# Designing a minibinder against the hydrolase TatD

The site on the bacterial hydrolase TatD posed a mixed chemical problem. Its helices, strands and loops presented nonpolar side chains alongside charges and backbone amides. A binder had to cover the oily surfaces while supplying partners for the polar groups it shielded from water. Every structure and effect described here came from prediction, and binding was never measured.

Target sequence: MVFDTQLKLAREFSLPVIIHSRGAWQDCFQMTKDAGIEKAVFHWYSGPIEILDKIIENGYLVSCTPALEYSRELRSVIEKTPLERILVETDSPVRYKSQHPYNAEPKHVLKTLFCLAKLKNISIINAEEITTSNAKRFFNIKKSSS

Starting binder, 88 residues: MRLLREDAAEILRRLREEGVEDATISWRRINGIYFLSIRVPDPDGGFFVELEMAPNSEEFDEDPEDIFDFLEDDEDLRAYVRDFPRRR

Modelled complex:
């Protein structure tokens, strides 16, 4: 119910979504597609490859986290995911009460980027550039305003 | 900025109308980019959605203090602000 409500609102406002799923992979994907969501990233996707293929075919993304260092399931997913469909995030959201948001997670992103670069056999600079470009495109952020 | 605030407030209002009383708003960072995130804890299931609103670059001009002030200065949104501790 809450999941359906959130998807309806995301579609109404044309917002990107981050989908968190801990099982029920087919149902989660199908509900997202049926809701008409255009931009979804499946957070820390570690489900079946058959569903991953559908995620990618529908233009959806997956994300990796520092768990890439130790999770065989996440590494398998990421190895099979085109680099242009991958975002990089950490386990921690930004804290607002006592810290500026800008400085919340730099070290965790570097660790994840290193693992990603190794899996894809590319430089860490290329991994960062491509995944950042993915994020800018996915979130519809205006390119260089000047 | 005006559109982002209006959309966030409306989404939170709509969630409350559906009986969702524990929605929260916070900033999230993905690939070094900050996003306004609306989240509802899901006690019933194994999956949920975060709604992401990317600030217009013209509105924030890449100044992180503007992002911080956005939530703290808005009386309608401030009440929903929460830390999102995913790692401890």
């Amino acid at each position: 119910m809450v999941f359906d409500t959130q998807l309806k609102l995301a579609r109404e406002f044309s917002l990107p979504v981050i989908i968190h799923s801990r099982g029920a992979w087919q149902d989660c994907f199908q509900m997202t597609k049926d809701a008409g969501i255009e931009k979804a990233v499946f957070h820390w996707y570690s489900g079946p490859i058959e569903i991953l293929d559908k995620i990618i075919e529908n233009g959806y993304l997956v994300s990796c986290t520092p768990a890439l260092e130790y999770s065989r399931e996440l590494r398998s997913v990421i190895e099979k995911t085109p680099l242009e469909r991958i975002l990089v995030e950490t386990d921690s959201p930004v804290r607002y009460k006592s810290q500026h948001p800008y400085n919340a997670e730099p070290k965790h992103v570097l660790k994840t980027l290193f693992c990603l670069a190794k899996l894809k056999n590319i430089s860490i600079i290329n991994a960062e550039e491509i995944t950042t470009s993915n994020a800018k495109r996915f979130f519809n952020i205006k390119k260089s305003s000047s | 900025m005006r559109l982002l605030r209006e959309d966030a407030a409306e989404i939170l209002r709509r969630l409350r109308e559906e009986g969702v009383e524990d929605a929260t708003i916070s900033w999230r960072r993905i690939n070094g980019i900050y996003f306004l995130s609306i989240r509802v804890p899901d006690p019933d299931g194994g999956f949920f959605v975060e709604l992401e609103m990317a600030p217009n670059s013209e509105e924030f001009d890449e100044d992180p203090e503007d992002i911080f002030d956005f939530l703290e200065d808005d009386e309608d949104l401030r009440a929903y602000v929460r830390d999102f501790p995913r790692r401890r």

The binder's first helix lay along target Leu9 and Phe13, its third strand paired with the target backbone from Pro16 to His20, and its Asn31 loop reached target Val88. This starting design served as the current lead until computed binding improved.

## 1. S26R + F48L + R86I

S26R + F48L + R86I left computed binding about the same. Binder Leu48 kept both the backbone hydrogen bond and the packing that phenylalanine had made with target His20, suggesting that the ring was dispensable. Binder Arg26 found no lasting partner, Ile86 only grazed target Pro93, and the pose shifted.

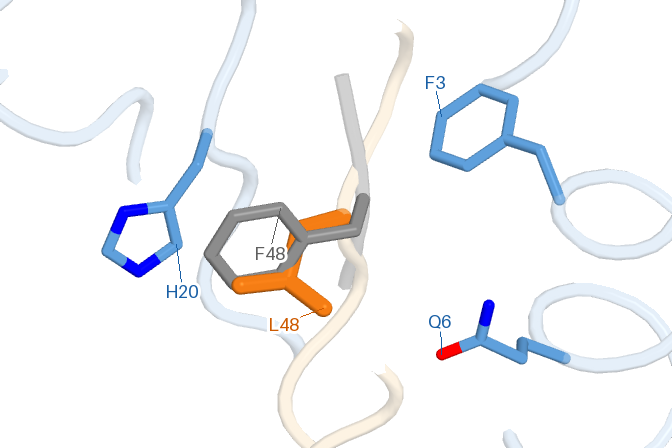
F48L near target Phe3, Gln6 and His20, with the old side chain gray, the new one orange and target residues blue. The close-ups each come from a single predicted structure, whose polar contacts are dashed; the text follows the consensus of the predictions, so the two can differ.

## 2. I30V + E50D

Computed binding held steady with I30V + E50D. The smaller binder Val30 still met target Leu87 and Phe139, and also touched Glu89. Binder Asp50 kept the backbone bond to target Ile18 and traded packing against His20 for a hydrogen bond to it. Both shortened side chains thus remained engaged.

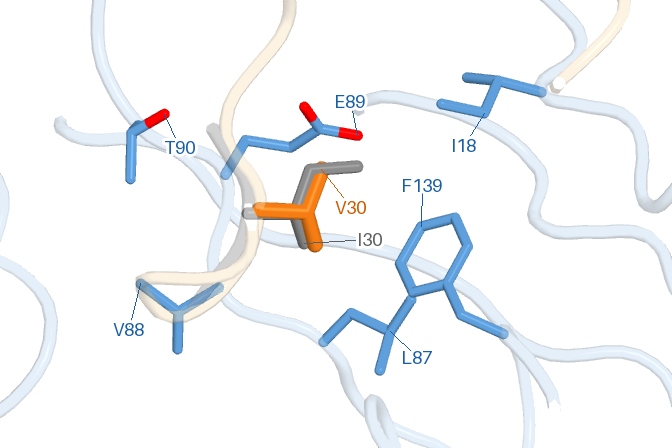
I30V among target Leu87, Glu89 and Phe139.

## 3. R82F + F84W

R82F + F84W made little difference to computed binding. In the binder's tail, Phe82 reached target Pro93, which arginine had not held, and Trp84 settled against target Tyr96. Added aromatic contact at this edge brought no evident benefit.

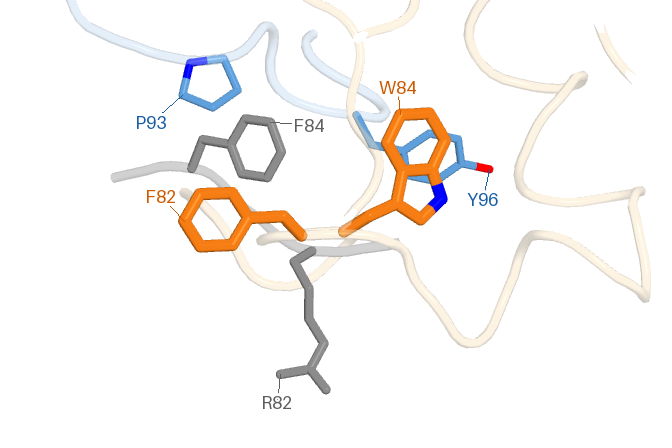
R82F and F84W near target Pro93 and Tyr96, with the old binder laid onto the new pose.

## 4. D7F + N31W

With D7F + N31W, computed binding went down. Binder Asn31 had hydrogen-bonded to the backbone of target Val88 and to Thr131. Tryptophan lost those bonds, retaining only contact with Thr132 and Ala135, and binder Ile30 left target Leu87. The bulky ring probably disrupted a polar anchor, although binder Phe7, which added contact with target Leu15, could also have contributed.

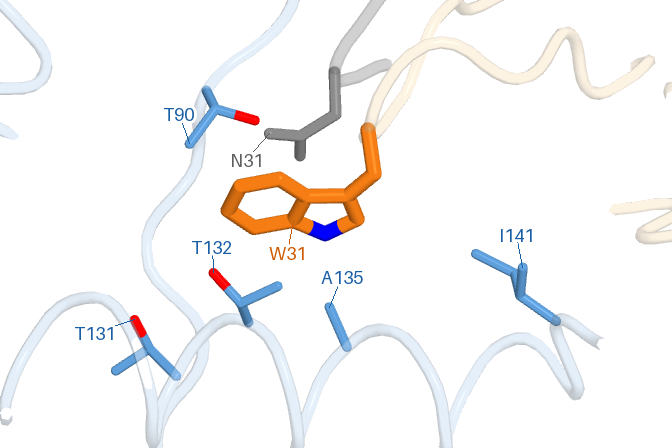
N31W near target Thr131, Thr132 and Ala135, with the old binder laid onto the new pose.

## 5. F47Y + D83H

F47Y + D83H had no clear effect on computed binding. Binder Tyr47 occupied the same pocket as phenylalanine, among target Phe3, Ser21, Ala24, Cys28 and Met31, so a hydroxyl seemed tolerable there. Binder His83 gave up the aspartate's salt bridge to target Arg95 without apparent cost.

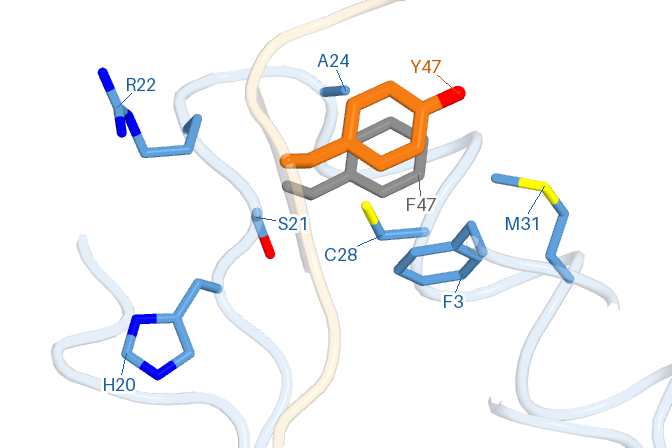
F47Y among target Phe3, Ser21, Ala24, Cys28 and Met31.

## 6. V20A + F48L + L51F

After V20A + F48L + L51F, computed binding stayed roughly level. Binder Phe51 spread beyond leucine's contact with target Ala10 to Gln6 and Leu9, while binder Ala20 nearly lost target Val2. These effects may have offset each other. Binder Leu48 again preserved the interactions with target His20.

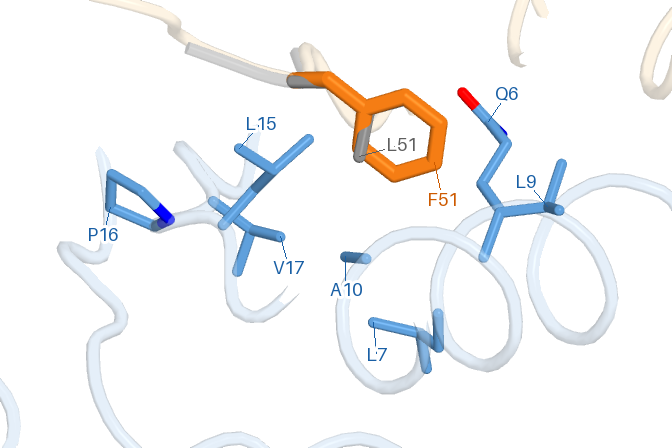
L51F near target Gln6, Leu9 and Ala10.

## 7. N31H + L51R + E58D

N31H + L51R + E58D lowered computed binding, and the pose moved. Binder His31 hydrogen-bonded to target Thr132 but lost the bonds to Val88 and Thr131. Binder Arg51 brought a charge to a nonpolar patch and left target Ala10, while the shorter Asp58 lost the salt bridge to target Lys142. Any of these could have mattered.

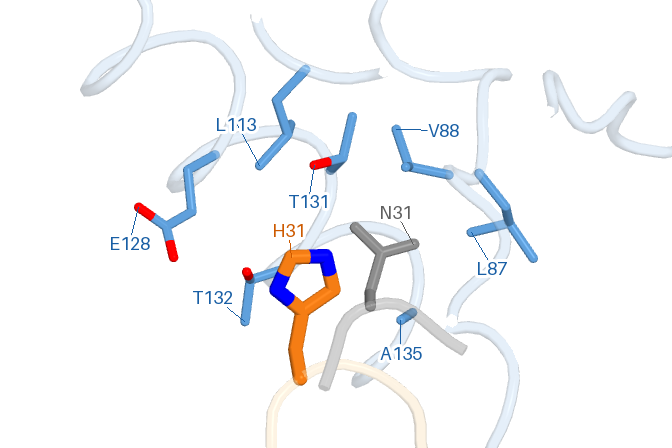
N31H near target Val88, Leu113, Thr131 and Thr132.

## 8. W27F + R28K + F35Y

Computed binding hardly changed with W27F + R28K + F35Y. Binder Phe27 lost target Pro101, and Lys28 lost arginine's contact with target Ile18 and salt bridge to Glu89. Binder Tyr35 kept target Phe139 and exchanged Ile141 for Ile18. The salt bridge appeared less important than it looked.

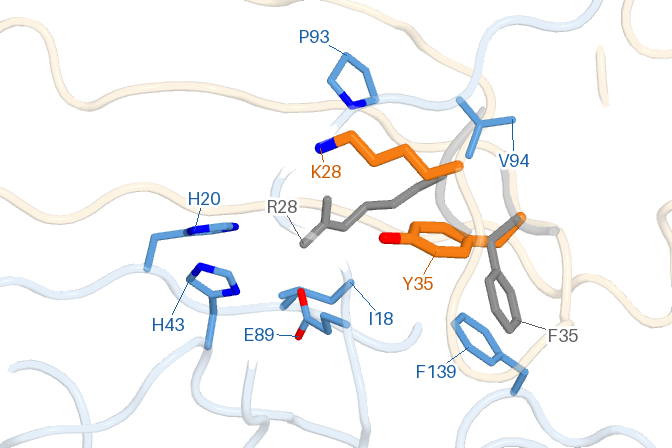
R28K and F35Y near target Ile18, Glu89, Val94 and Phe139.

## 9. E10R + L51I

E10R + L51I sent computed binding up, and this design became the current lead. Binder Ile51 touched target Leu15 as well as Ala10; its β-branched shape, generally favorable in strands, may have suited this patch. Binder Arg10 lay against target Phe13, as glutamate had. Elsewhere, binder Trp27 gained a backbone bond to target Val94 and binder Arg29 a salt bridge to target Glu105. Neither substitution could be credited alone.

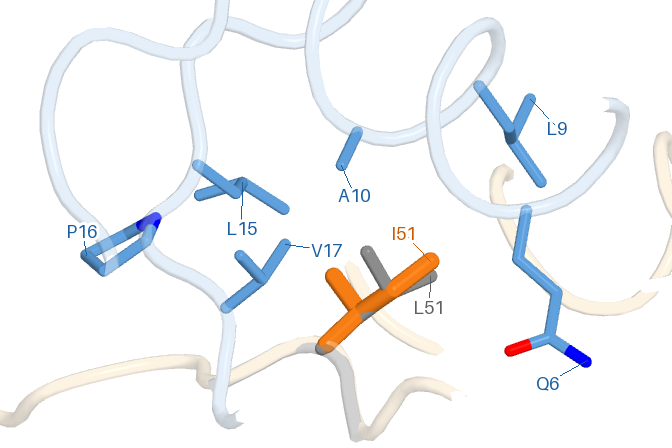
L51I near target Ala10 and Leu15.

## 10. D7F + M53F + F84Y

D7F + M53F + F84Y drove computed binding sharply down. Yet each ring gained contact: binder Phe7 with target Phe13 and Leu15, binder Phe53 with Leu15, and binder Tyr84 with target Pro93. Binder Glu52 lost packing against target Pro16, and binder Pro64 against target Tyr96, but the contacts did not explain so large a fall.

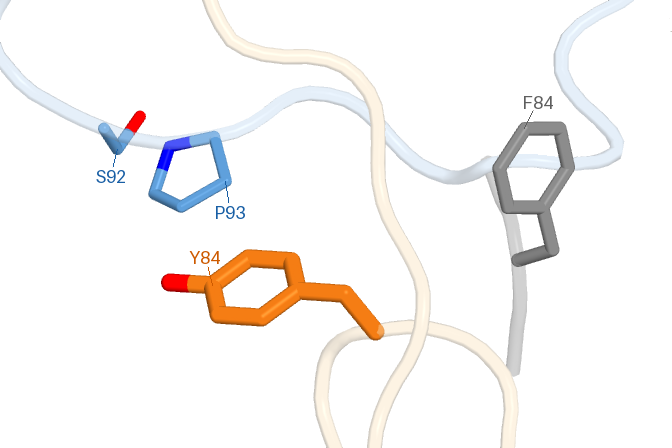
F84Y near target Ser92 and Pro93, with the old binder laid onto the new pose.

## 11. E50L + I51V

Computed binding fell steeply with E50L + I51V. Binder Leu50 lost glutamate's hydrogen bond to target His20 and the backbone bond to Ile18, while binder Val51 lost target Ala10. The pose shifted, and binder Phe47 withdrew from target Phe3 and Ser21. Together, the substitutions seemed to have loosened the strand pairing.

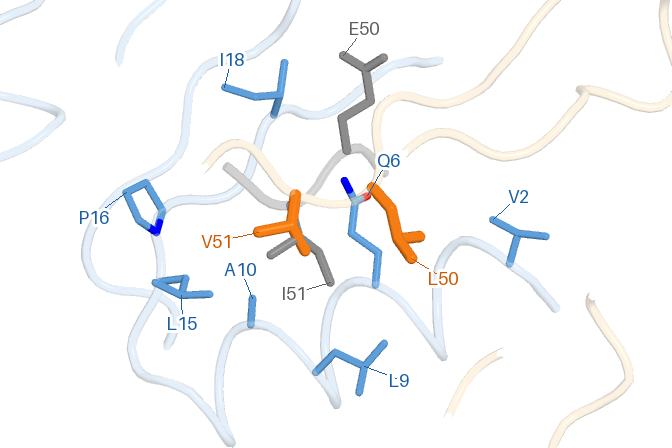
E50L and I51V near target Gln6, Ala10, Leu15 and Ile18.

## 12. N31G + I51V

N31G + I51V also caused a large drop in computed binding. Binder Gly31 kept the bond between its backbone and that of target Val88, but had no side chain for asparagine's other bonds and packing. Binder Val51, a carbon shorter than isoleucine, held target Leu15 but again missed Ala10. Either loss might have been costly.

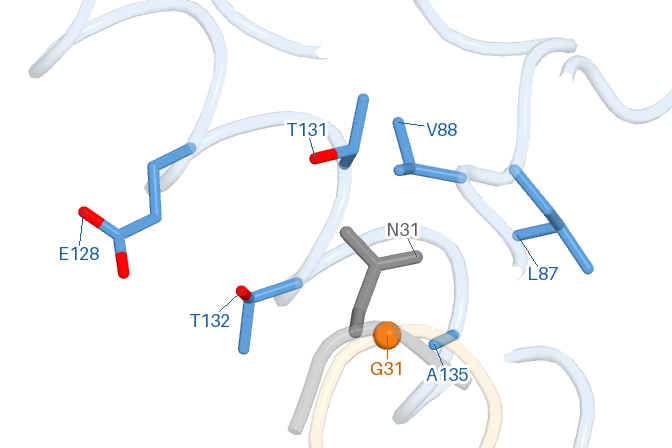
N31G near target Val88, Thr131, Thr132 and Ala135.

## 13. F60V + D61Q

F60V + D61Q left computed binding essentially unchanged. Binder Val60 lost phenylalanine's contact with target Tyr96, and binder Gln61, like the aspartate before it, had no steady partner. That peripheral aromatic contact apparently contributed little.

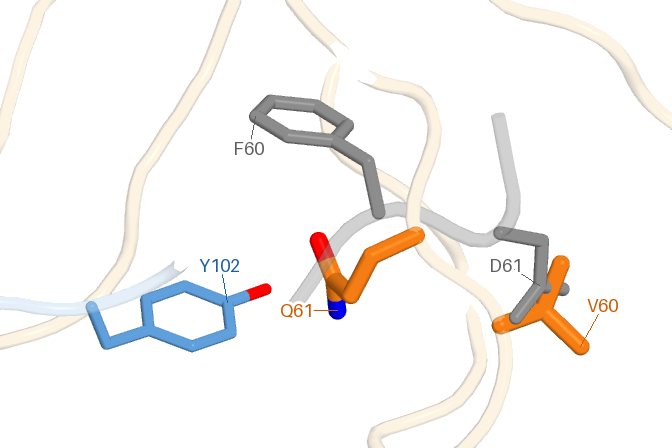
F60V and D61Q with target Tyr102, the old binder laid onto the new pose.

## 14. F48Y + E52L + D61N

Computed binding went up with F48Y + E52L + D61N, which became the current lead and retained Arg10 and Ile51. Binder Leu52 kept the backbone bond to target Pro16 and packed among Pro16, Ile18 and now Phe139, nonpolar surroundings plausibly better suited to leucine than to a carboxylate. Binder Tyr48 added a hydrogen bond to target His20, and binder Asn61 made one to target Lys142. All three could have helped.

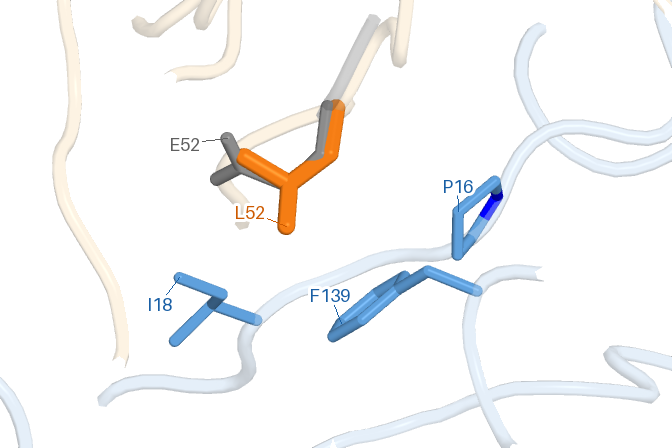
E52L among target Pro16, Ile18 and Phe139.

## 15. I11L + L52E

I11L + L52E brought computed binding down. Restored binder Glu52 kept leucine's neighbors and added target Val17, so the likely problem was a charge in oily surroundings rather than a shortage of contact. Binder Arg28 and Glu50 also lost packing against target Ile18. The reversal supported Leu52 without isolating it, since binder Leu11 had changed too, touching target Leu9 as well as Phe13.

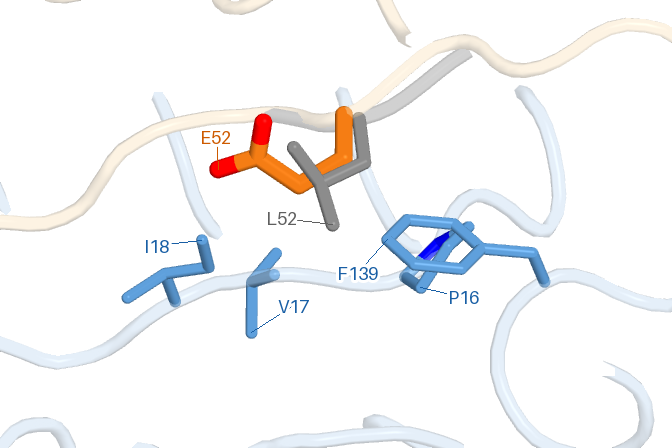
L52E among target Pro16, Val17, Ile18 and Phe139.

## 16. E18S + P85L

With E18S + P85L, computed binding dropped substantially. Binder Ser18 lost the longer glutamate's hydrogen bond to target Thr5. Binder Leu85 reached target Tyr96, where proline had made no lasting contact, but binder Asn56 lost its backbone bond to target Lys142. Removing proline's conformational restraint may have unsettled the binder.

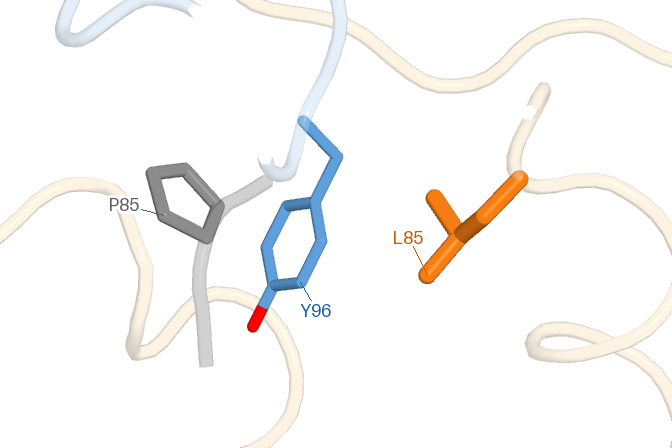
P85L near target Tyr96, with the old binder laid onto the new pose.

## 17. R14E + P85L

R14E + P85L took computed binding far below that of the current lead. Binder Arg14 had formed a salt bridge with target Glu12; glutamate still touched Leu9 but placed like charges together. Repulsion was a plausible cause, though binder Leu85 again met target Tyr96 and the bond from binder Asn56 to target Lys142 again disappeared.

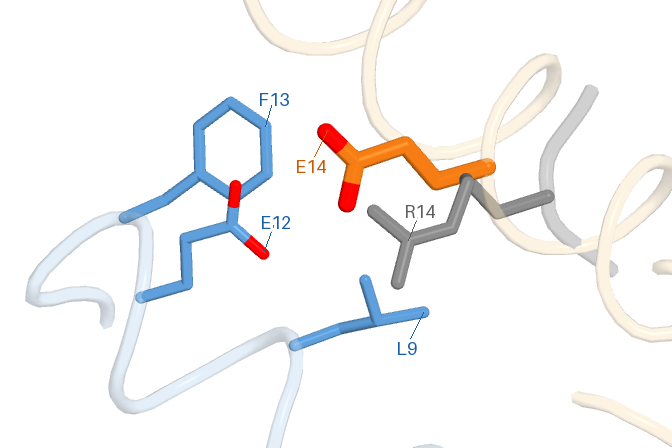
R14E near target Leu9, Glu12 and Phe13.

## 18. V49N + P85L

A large fall in computed binding followed V49N + P85L. Binder Asn49 gained hydrogen bonds to target Gln6 and the Phe3 backbone but lost valine's contacts with Leu7 and Val17, probably a poor trade in a hydrophobic pocket. Binder Leu85 had no steady partner, and binder Asn56 once more lost target Lys142. Because P85L accompanied this loss and a steep decline each time, it could have accounted for much of all three results.

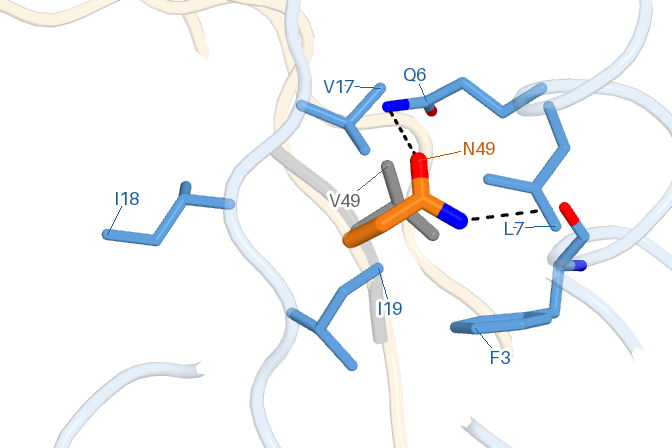
V49N among target Phe3, Gln6, Leu7 and Val17.

## 19. R29Y + F60Y

R29Y + F60Y kept computed binding about level. Binder Tyr29 exchanged arginine's contact with target Pro106 for Thr90 and Ala104, while binder Tyr60 made no lasting contact. Both positions seemed permissive.

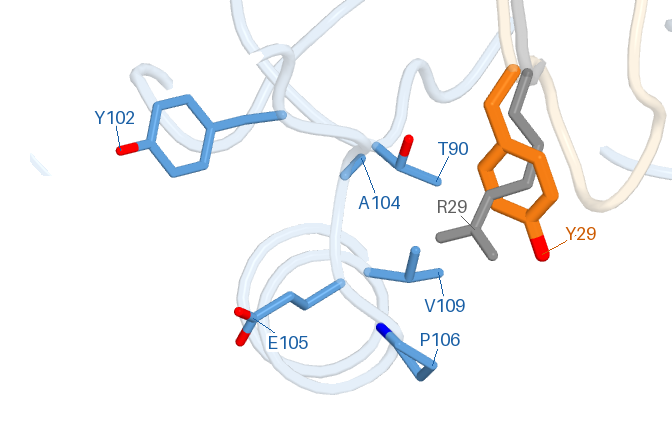
R29Y near target Thr90, Ala104 and Pro106.

## What this target wants from a binder

Design 14 was the best overall, carrying E10R + F48Y + L51I + E52L + D61N. Its computed binding was far above that of the start, and its interface was predicted with confidence.

Final binder: MRLLREDAARILRRLREEGVEDATISWRRINGIYFLSIRVPDPDGGFYVEILMAPNSEEFNEDPEDIFDFLEDDEDLRAYVRDFPRRR

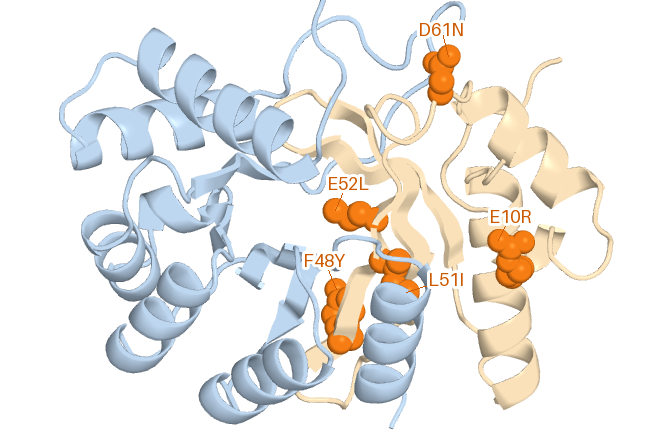
The final complex, with the target pale blue, the binder pale orange and side chains that differ from the start as orange spheres.

The predictions favored a binder strand paired with the target backbone from Pro16 to His20, with each side chain matched to its surroundings. On the binder, that meant an aromatic ring at 47, nonpolar valine at 49, isoleucine at 51 spanning target Ala10 and Leu15, and leucine at 52 against target Pro16, Ile18 and Phe139. Facing target His20, they favored an acidic residue at binder position 50 and tyrosine at 48, although 48 appeared tolerant.

Beyond that strand, the predictions favored keeping binder Asn31 for its bonds to target Val88 and Thr131, since every design replacing it lost ground. The best design also had binder Arg14 opposite target Glu12, binder Glu18 by target Thr5, binder Arg10 against target Phe13 and binder Asn61 at target Lys142.

The binder changes to avoid, on these predictions, were charge at 51 or 52, a polar side chain at 49, valine at 51, leucine at 50, an acid at 14, phenylalanine at 7 and loss of Pro85. Since substitutions always came in groups, each of these preferences remained an inference. Extra aromatic contact at the rim brought no computed gain; the predictions favored fitting the central strand while preserving the polar anchors around it.